Interviewer: A tyrosine on one strand of the target meets residues from all three binding loops of the starting nanobody. The target is the mammalian T cell receptor beta variable 27, and both chains are numbered sequentially.

The target sequence is: MGPQLLGYVVLCLLGAGPLEAQVTQNPRYLITVTGKKLTVTCSQNMNHEYMSWYRQDPGLGLRQIYYSMNVEVTDKGDVPEGYKVSRKEKRNFPLILESPSPNQTSLYFCASSL

The starting nanobody is: QVQLVESGGGLVQAGGSLRLSCGASGTIFSIFEVGWYRQASGKQRELVASIFSSGFTLYADSVKGRFTISRDNAKNTVYLQMNSLKPEDTAVYYCKAPVSDEKKSASYWGQGTQVTVSS

Predicted structure:
């Protein structure tokens, strides 16, 4: 049997609204190998306290992964398994996949709010 | 103590409309996001729509264009307008809010309101 199947994470932004939608995700698209640690950044310059990560999947709908109500405060969402986050700075809320698996192939997005 | 209460559920024929309400009561320091979830019999609970304090909204693909979430901050009430209902929208609908309470984060859930869509 050949190499393991490639797993990938596809991310989409963002709270929409002219000034409230200035959340930047990087990378916007990513294809990676299964098992290779992956960090996806989310940044906002709106001085928002609340940040949240979601995934959306055909047949499974929209699911929250993690959220953060303030710096150094993070809480589990609906499907936190296989993910980590940190909120060391107010503007940044990275999503970390320590060992990506094919079932983490998804559309991801980050949002922020006051 | 925060309490969320859903209302507006009922029986409706396919193609019809319903409007759900989620009212919040009790001592509330901050409400950052209110989400509507639904759980069909035998299935996992799924997020349908969210509205943030800024007014920004998110929708699951399955309801986009049919459902509209809105909020009246003065009344601490969030609405879910459900149009063009389909039998697969049949579920118990819950609202959820992450709220700061006594310097800890907590999520509060309502008790749910049944929506049944007949063909």
């Amino acid at each position: 049997m050949g190499p393991q199947l490639l797993g990938y994470v596809v991310l989409c932004l963002l709270g929409a609204g002219p000034l409230e939608a200035q959340v930047t995700q990087n990378p916007r698209y990513l294809i990676t190998v299964t098992g290779k640690k992956l960090t996806v950044t989310c940044s906002q310059n709106m001085n928002h306290e609340y940040m949240s990560w979601y995934r959306q999947d055909p047949g499974l709908g929209l699911r929250q992964i993690y959220y953060s109500m303030n710096v150094e405060v993070t809480d589990k969402g609906d499907v936190p398994e296989g993910y980590k986050v940190s909120r060391k700075e107010k503007r940044n809320f990275p999503l970390i996949l320590e060992s990506p698996s094919p079932n983490q192939t998804s559309l991801y997005f980050c949002a922020s709010s006051l | 103590q925060v309490q969320l209460v859903e209302s507006g559920g009922g029986l409706v024929q396919a193609g019809g409309s319903l409007r759900l309400s989620c009212g919040a009561s009790g001592t509330i320091f901050s409400i950052f996001e209110v989400g509507w979830y639904r759980q069909a019999s035998g299935k996992q609970r799924e997020l349908v729509a969210s509205i943030f304090s800024s007014g920004f909204t998110l929708y699951a693909d399955s309801v986009k264009g049919r459902f509209t979430i809105s909020r009246d901050n003065a009344k601490n009430t969030v609405y879910l307008q459900m149009n063009s209902l389909k039998p697969e929208d049949t579920a118990v609908y819950y609202c959820k809010a992450p709220v700061s309470d006594e310097k800890k984060s907590a999520s509060y859930w309502g008790q749910g309101t049944q929506v049944t869509v007949s063909s």

What kind of evidence do we have?

Designer: Every structure and every effect on binding here is computed, and none is measured. That tyrosine is the target's Y50. Each round is compared with the working design, the best so far, and all swaps are in the nanobody.

Interviewer: Take F56L with S107N. F56 in CDR2 rests on the target's L14, G15 and A16, and S107 in CDR3 hydrogen-bonds to its Y67.

Designer: The pair is expected to hurt. The variant has no reliable placement on the target, so its contacts are unknown. Leucine may cover that stretch less well than a ring, but either swap could be responsible.

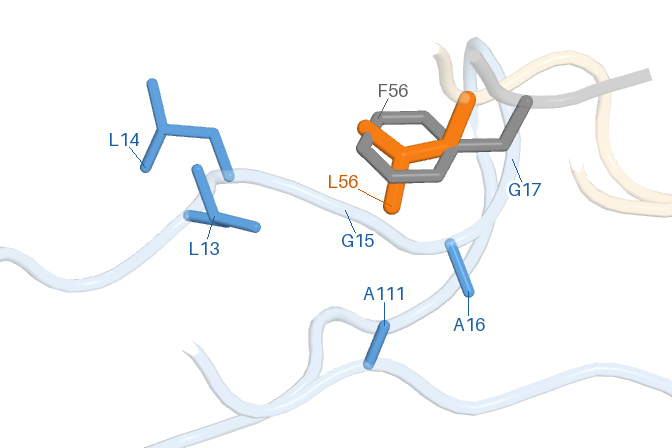
F56L beside target residues L13 to G17 and A111, with the old side chain gray, the new one orange and the target blue. The close-ups each come from a single predicted structure, whose polar contacts are dashed; the text goes by what most predictions agree on, which may be fewer bonds.

Interviewer: What about F52M and S100F? F52 in CDR2 lies against the target's Y50, Y54, A111 and S113, while S100 in CDR3 only grazes its M69.

Designer: This is expected to be a weaker binder, again with an uncertain position. Methionine may replace the flat ring poorly, or the added bulk at 100 may interfere.

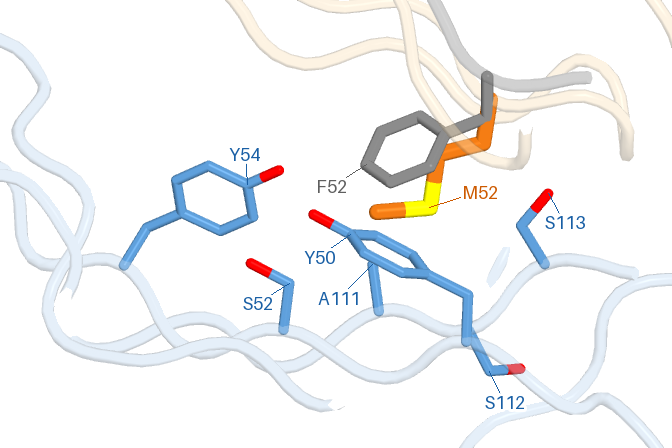
F52M among target residues Y50, Y54, A111 and S113.

Interviewer: S54T comes alone. This CDR2 serine touches and hydrogen-bonds to the target's E20.

Designer: It is expected to help, and it enters the working design. T54 sits against the target's S113 instead, while our F56 loses its contact with L14. The extra methyl group may settle the loop against the target's strand.

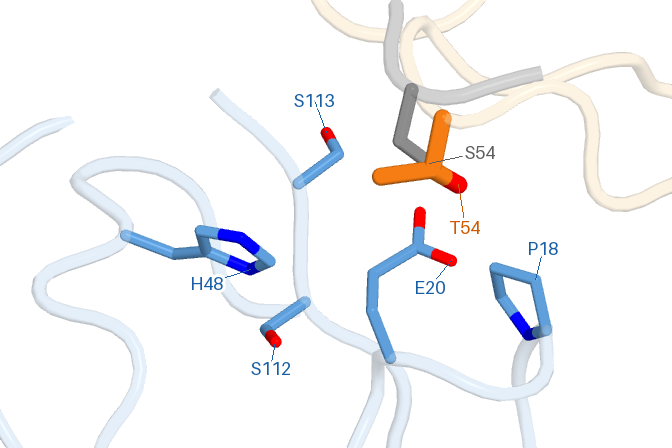
S54T near target residues E20, H48 and S113.

Interviewer: And E33L? E33 in CDR1 leans on the target's Y50 and hydrogen-bonds to both Y50 and Y54.

Designer: That is expected to hurt badly, and no trustworthy arrangement emerges. Leucine cannot accept hydrogen bonds from the tyrosine hydroxyls, which probably explains the loss.

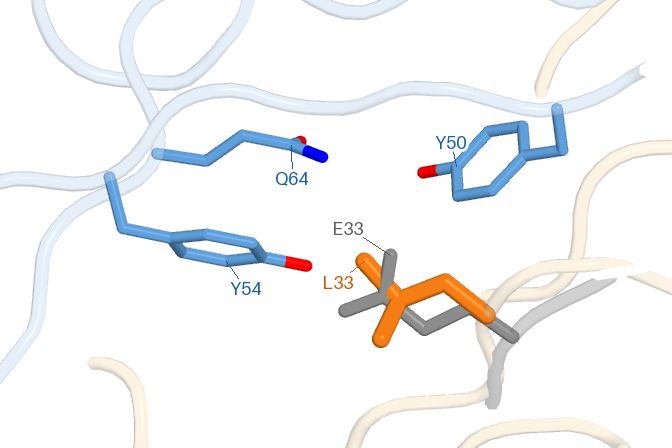
E33L laid onto the earlier design's pose, with target residues Y50, Y54 and Q64.

Interviewer: Next are F52I and S53E. F52 has its contacts around the two tyrosines, and neighboring S53 hydrogen-bonds to the backbone of the target's L114.

Designer: A much weaker binder is expected, with no dependable model of the complex. Losing the ring could matter, as could replacing a small hydrogen-bond donor with a long acid.

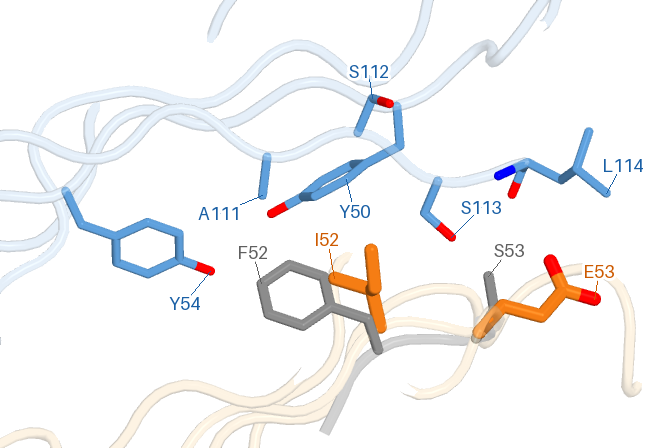
F52I and S53E with target residues Y50, Y54, S113 and L114.

Interviewer: How about S30R with V99I? S30 in CDR1 has no lasting target contact, and V99 in CDR3 just brushes the target's M69.

Designer: Together they are expected to help, so both are kept. R30 forms a salt bridge with the target's E49, while I99 stays at the fringe of M69. The charge pair is a plausible reason, though neither swap is tested alone.

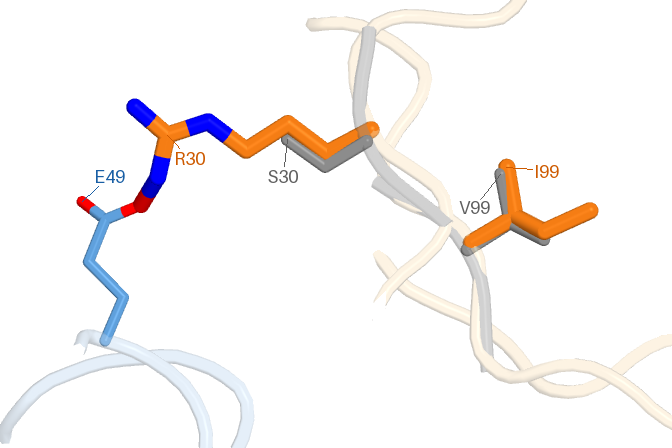
S30R and V99I, shown with target residue E49.

Interviewer: Then F32M. This CDR1 ring contacts the target's Y50, M69 and L114, and its backbone hydrogen-bonds to S113.

Designer: The variant is expected to be a far weaker binder. M32 keeps Y50, M69 and the backbone bond, but loses L114. A broad ring seems to span this patch better than a flexible chain.

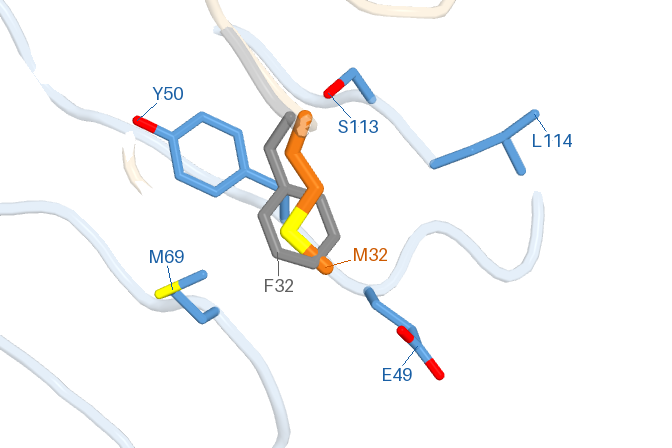
F32M among target residues Y50, M69, S113 and L114.

Interviewer: Consider F52A with S107V. F52 reaches the target's Y50, Y54, A111 and S113, and S107 bonds to its Y67.

Designer: These are expected to hurt considerably. A52 merely skims S112 and S113, and V107 touches Y67 without a hydrogen bond. Our T54 also leaves S113, although our D61 gains contact with Q56. A gap beside the tyrosines is a likely cost, but the lost bond may contribute.

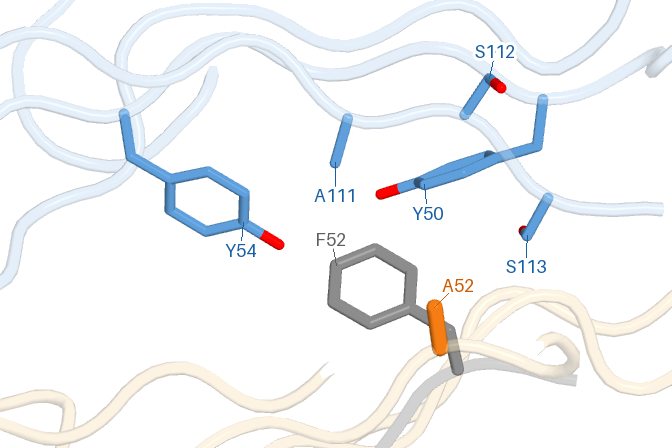
F52A with target residues Y50, Y54, S112 and S113.

Interviewer: What of F32Y with P98F? F32 spans the target's Y50, M69 and L114, and P98 in CDR3 sits on its Y50, Y67 and M69.

Designer: A stronger binder is expected, and both join the working design. Y32 keeps the old contacts and now touches and hydrogen-bonds to the target's E49. F98 has the same partners as proline, while our S107 loses its bond to Y67. The new hydroxyl, a broader surface at 98, or both may explain the gain.

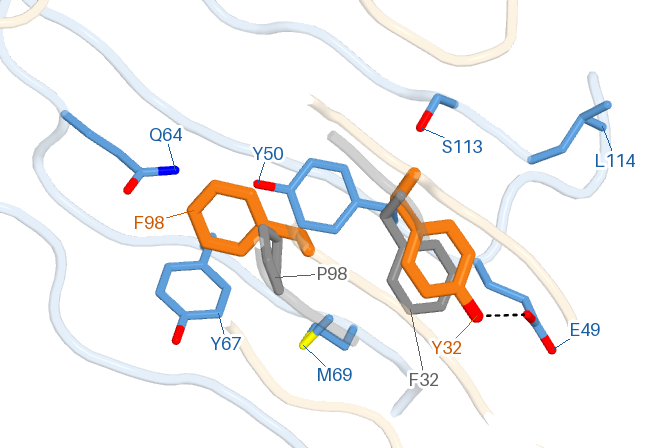
F32Y and P98F with target residues E49, Y50, Y67, M69 and L114.

Interviewer: Now V34T and A106G. V34 in CDR1 makes no consistent target contact, and A106 in CDR3 is just within reach of the target's M69.

Designer: They are expected to make little difference, and neither is kept. T34 remains off the interface and G106 remains marginal, which may be why.

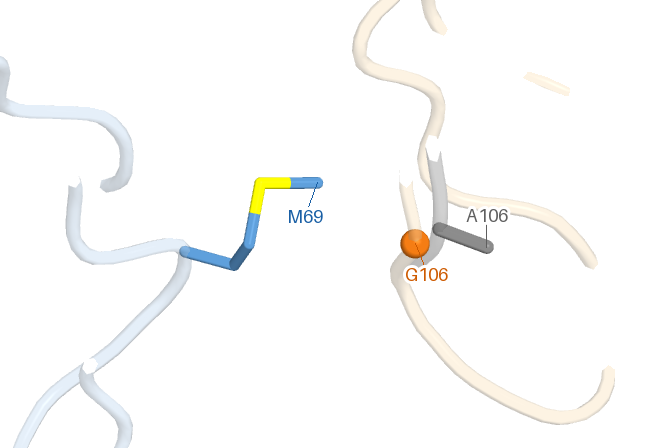
A106G near target residue M69.

Interviewer: F52A returns with F98I. Both rings touch the target's Y50, with F52 also on Y54, A111 and S113, and F98 on Y67 and M69.

Designer: This is expected to be a much weaker binder, and its placement is unresolved. Removing two rings probably strips much of the cover from Y50.

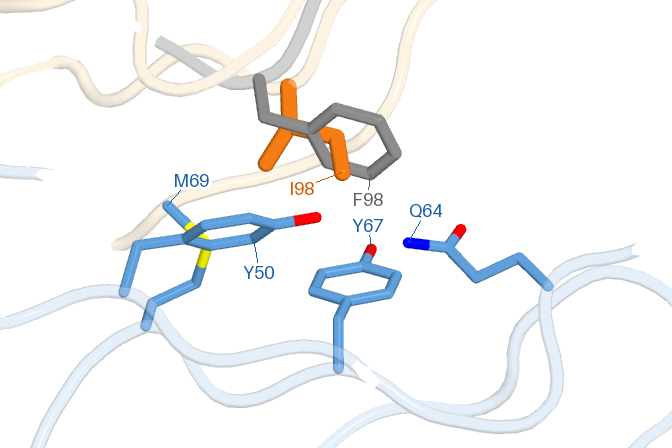
F98I with target residues Y50, Y67 and M69.

Interviewer: And T54Q with F98L? T54 now rests on the target's A16 and S113, and F98 on its Y50, Y67 and M69.

Designer: The combination is expected to hurt substantially. Yet Q54 hydrogen-bonds to S113 and the S112 backbone, our S53 gains bonds to S113, and L98 keeps all three partners. Q54 does lack the A16 contact, and our framework Y37 stops resting on the target's D78, but the contacts don't readily explain so large a drop.

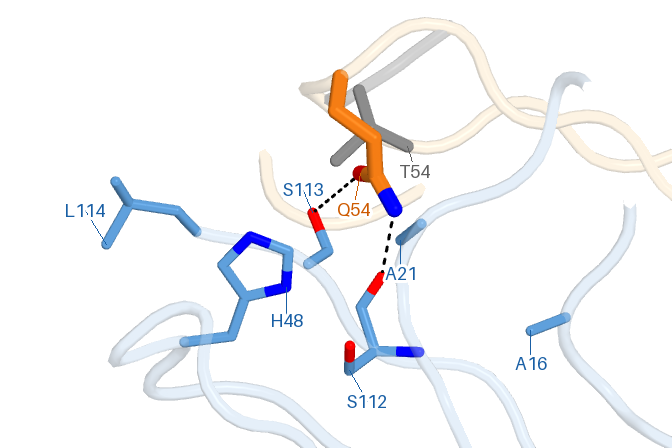
T54Q near target residues A16, S112 and S113.

Interviewer: What happens with E33K and I99A? E33 bonds to the target's Y50 and Y54, and I99 hardly meets its M69.

Designer: A far weaker binder is expected, with no clear docking position. Lysine, like leucine, cannot accept those hydrogen bonds, though the alanine's share is unknown.

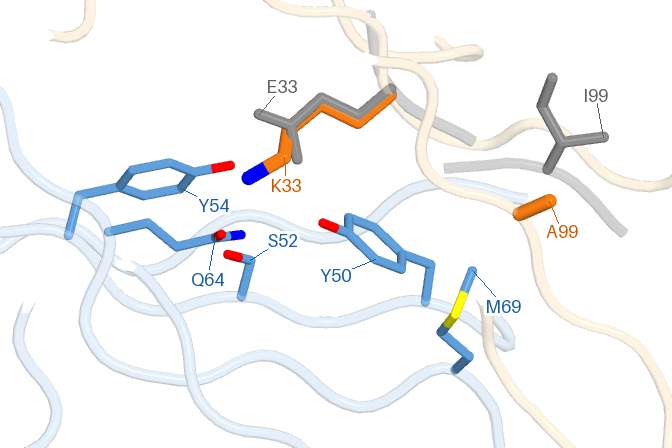
E33K and I99A laid onto the earlier design's pose, with target residues Y50, Y54 and M69.

Interviewer: Take Y32D and S53D. Y32 contacts the target's E49, Y50, M69, S113 and L114, and S53 bonds to the L114 backbone.

Designer: They are expected to hurt severely, leaving the complex poorly defined. D32 gives up the ring and could be repelled by E49, while D53 lacks serine's hydroxyl.

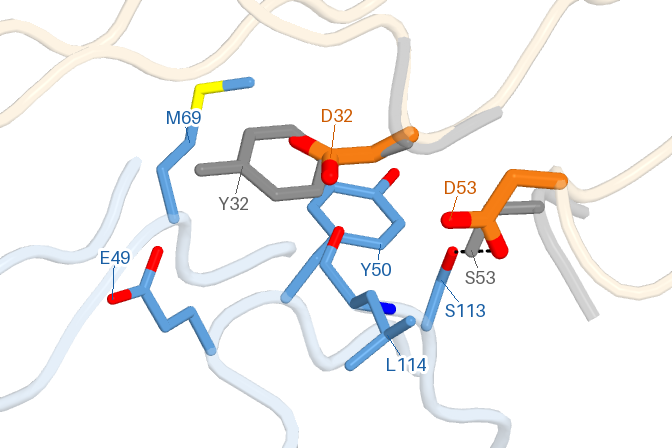
Y32D and S53D with target residues E49, Y50, M69 and L114.

Interviewer: Then E33I with F98G. E33 bonds to the target's Y50 and Y54, and F98 covers its Y50, Y67 and M69.

Designer: The result is expected to be a much weaker binder, without a credible pose. Isoleucine offers no hydrogen-bond acceptor and glycine no side chain, so both could contribute.

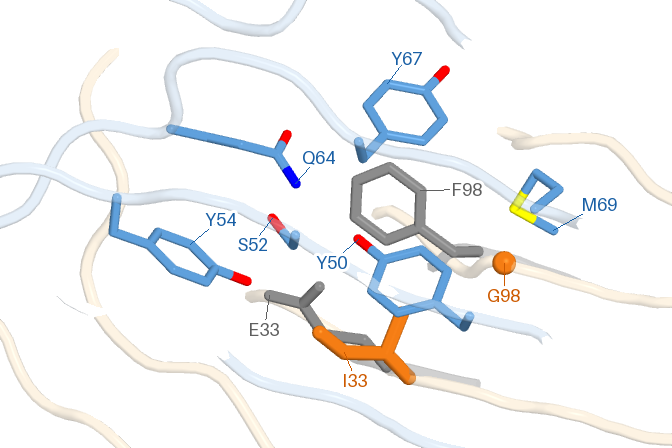
E33I and F98G with target residues Y50, Y54, Y67 and M69.

Interviewer: How do L58E and S105D fare? L58 in CDR2 touches the target's Y54, and S105 in CDR3 now lies against its M69.

Designer: This pair is expected to hurt a great deal, and the binding geometry is uncertain. Charges against an aromatic ring and a methionine may be costly to shield from water.

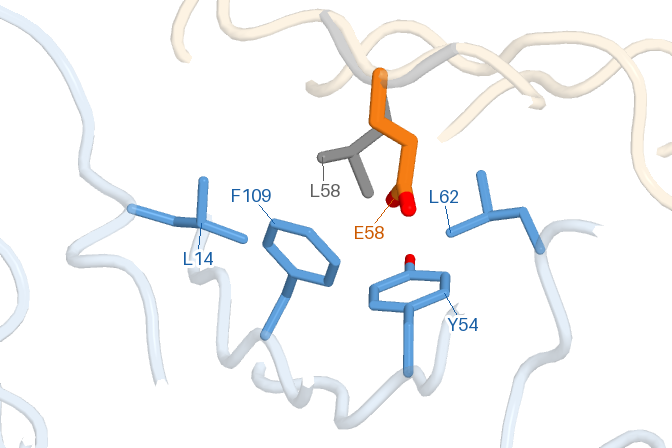
L58E laid onto the earlier design's pose, with target residues Y54, L62 and F109.

Interviewer: What about T54N with S105W? T54 meets the target's A16 and S113, and S105 its M69.

Designer: It is expected to be a markedly weaker binder. N54 only grazes H48 and S112, while W105 contacts M69 and V73. Our R30 loses L114 and our F98 loses M69. Tryptophan may crowd F98, or asparagine may fit worse than threonine.

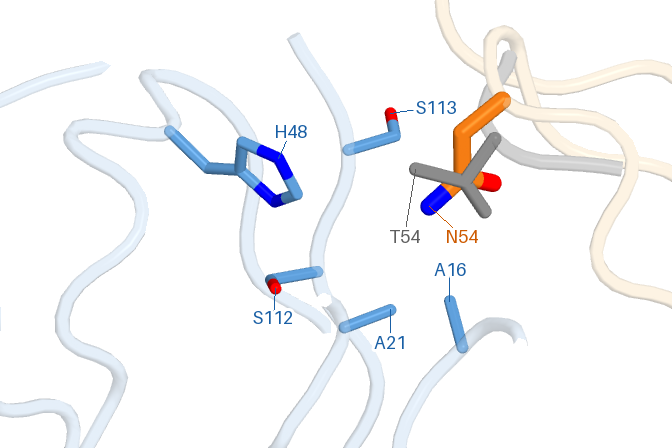
T54N near target residues A16, H48, S112 and S113.

Interviewer: And L58I with I99F? L58 rests on the target's Y54, and I99 is at the edge of its M69.

Designer: These are expected to hurt. I58 adds the target's L62 and F109, and our F56 gains A16 and P18, but F99 stays marginal and our Y32 loses M69. That loss might outweigh the additions, though the contacts don't settle it.

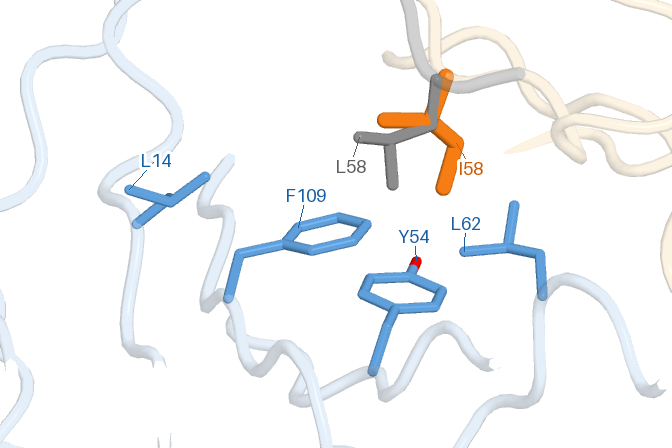
L58I with target residues Y54, L62 and F109.

Interviewer: Which design is best overall?

Designer: The one carrying S30R, F32Y, S54T, P98F and V99I. It is expected to be a far stronger binder than the start, with moderate confidence in the modelled interface.

Its sequence is: QVQLVESGGGLVQAGGSLRLSCGASGTIFRIYEVGWYRQASGKQRELVASIFSTGFTLYADSVKGRFTISRDNAKNTVYLQMNSLKPEDTAVYYCKAFISDEKKSASYWGQGTQVTVSS

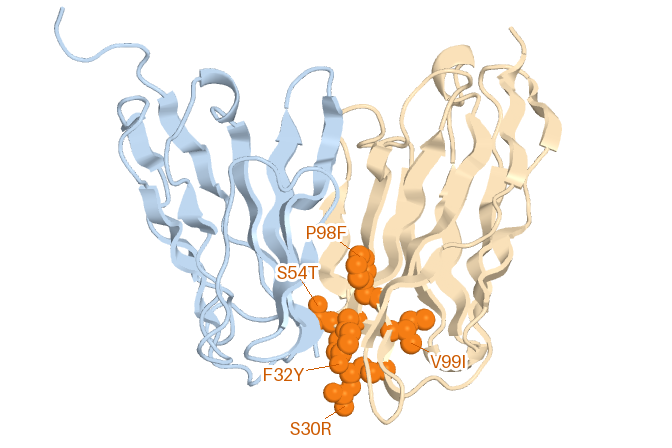
The final complex, with the target pale blue, the binder pale orange and side chains that differ from the start as orange spheres.

Interviewer: So what does this target want from a binder?

Designer: The predictions favor surrounding the target's Y50 with aromatic rings at binder positions 32, 52 and 98, plus a glutamate at 33 that bonds to Y50 and Y54. The evidence is most direct at 32 and 33, since 52 and 98 only change alongside other swaps.

Around that center, the favored design meets the target's E49 with R30 and the Y32 hydroxyl, and its S113 and L114 with small, hydroxyl-bearing T54 and S53. The binder's F56 and L58 supply nonpolar contacts, and its framework Y37, L47 and D61 extend the interface, though those three are never varied.

The predictions argue against losing the central rings, replacing E33 with a nonpolar or positive residue, and, less directly, placing acids at 32, 53, 58 or 105. Extra contacts at the edge are no guarantee of a predicted gain, so preserving the fit around Y50 comes first.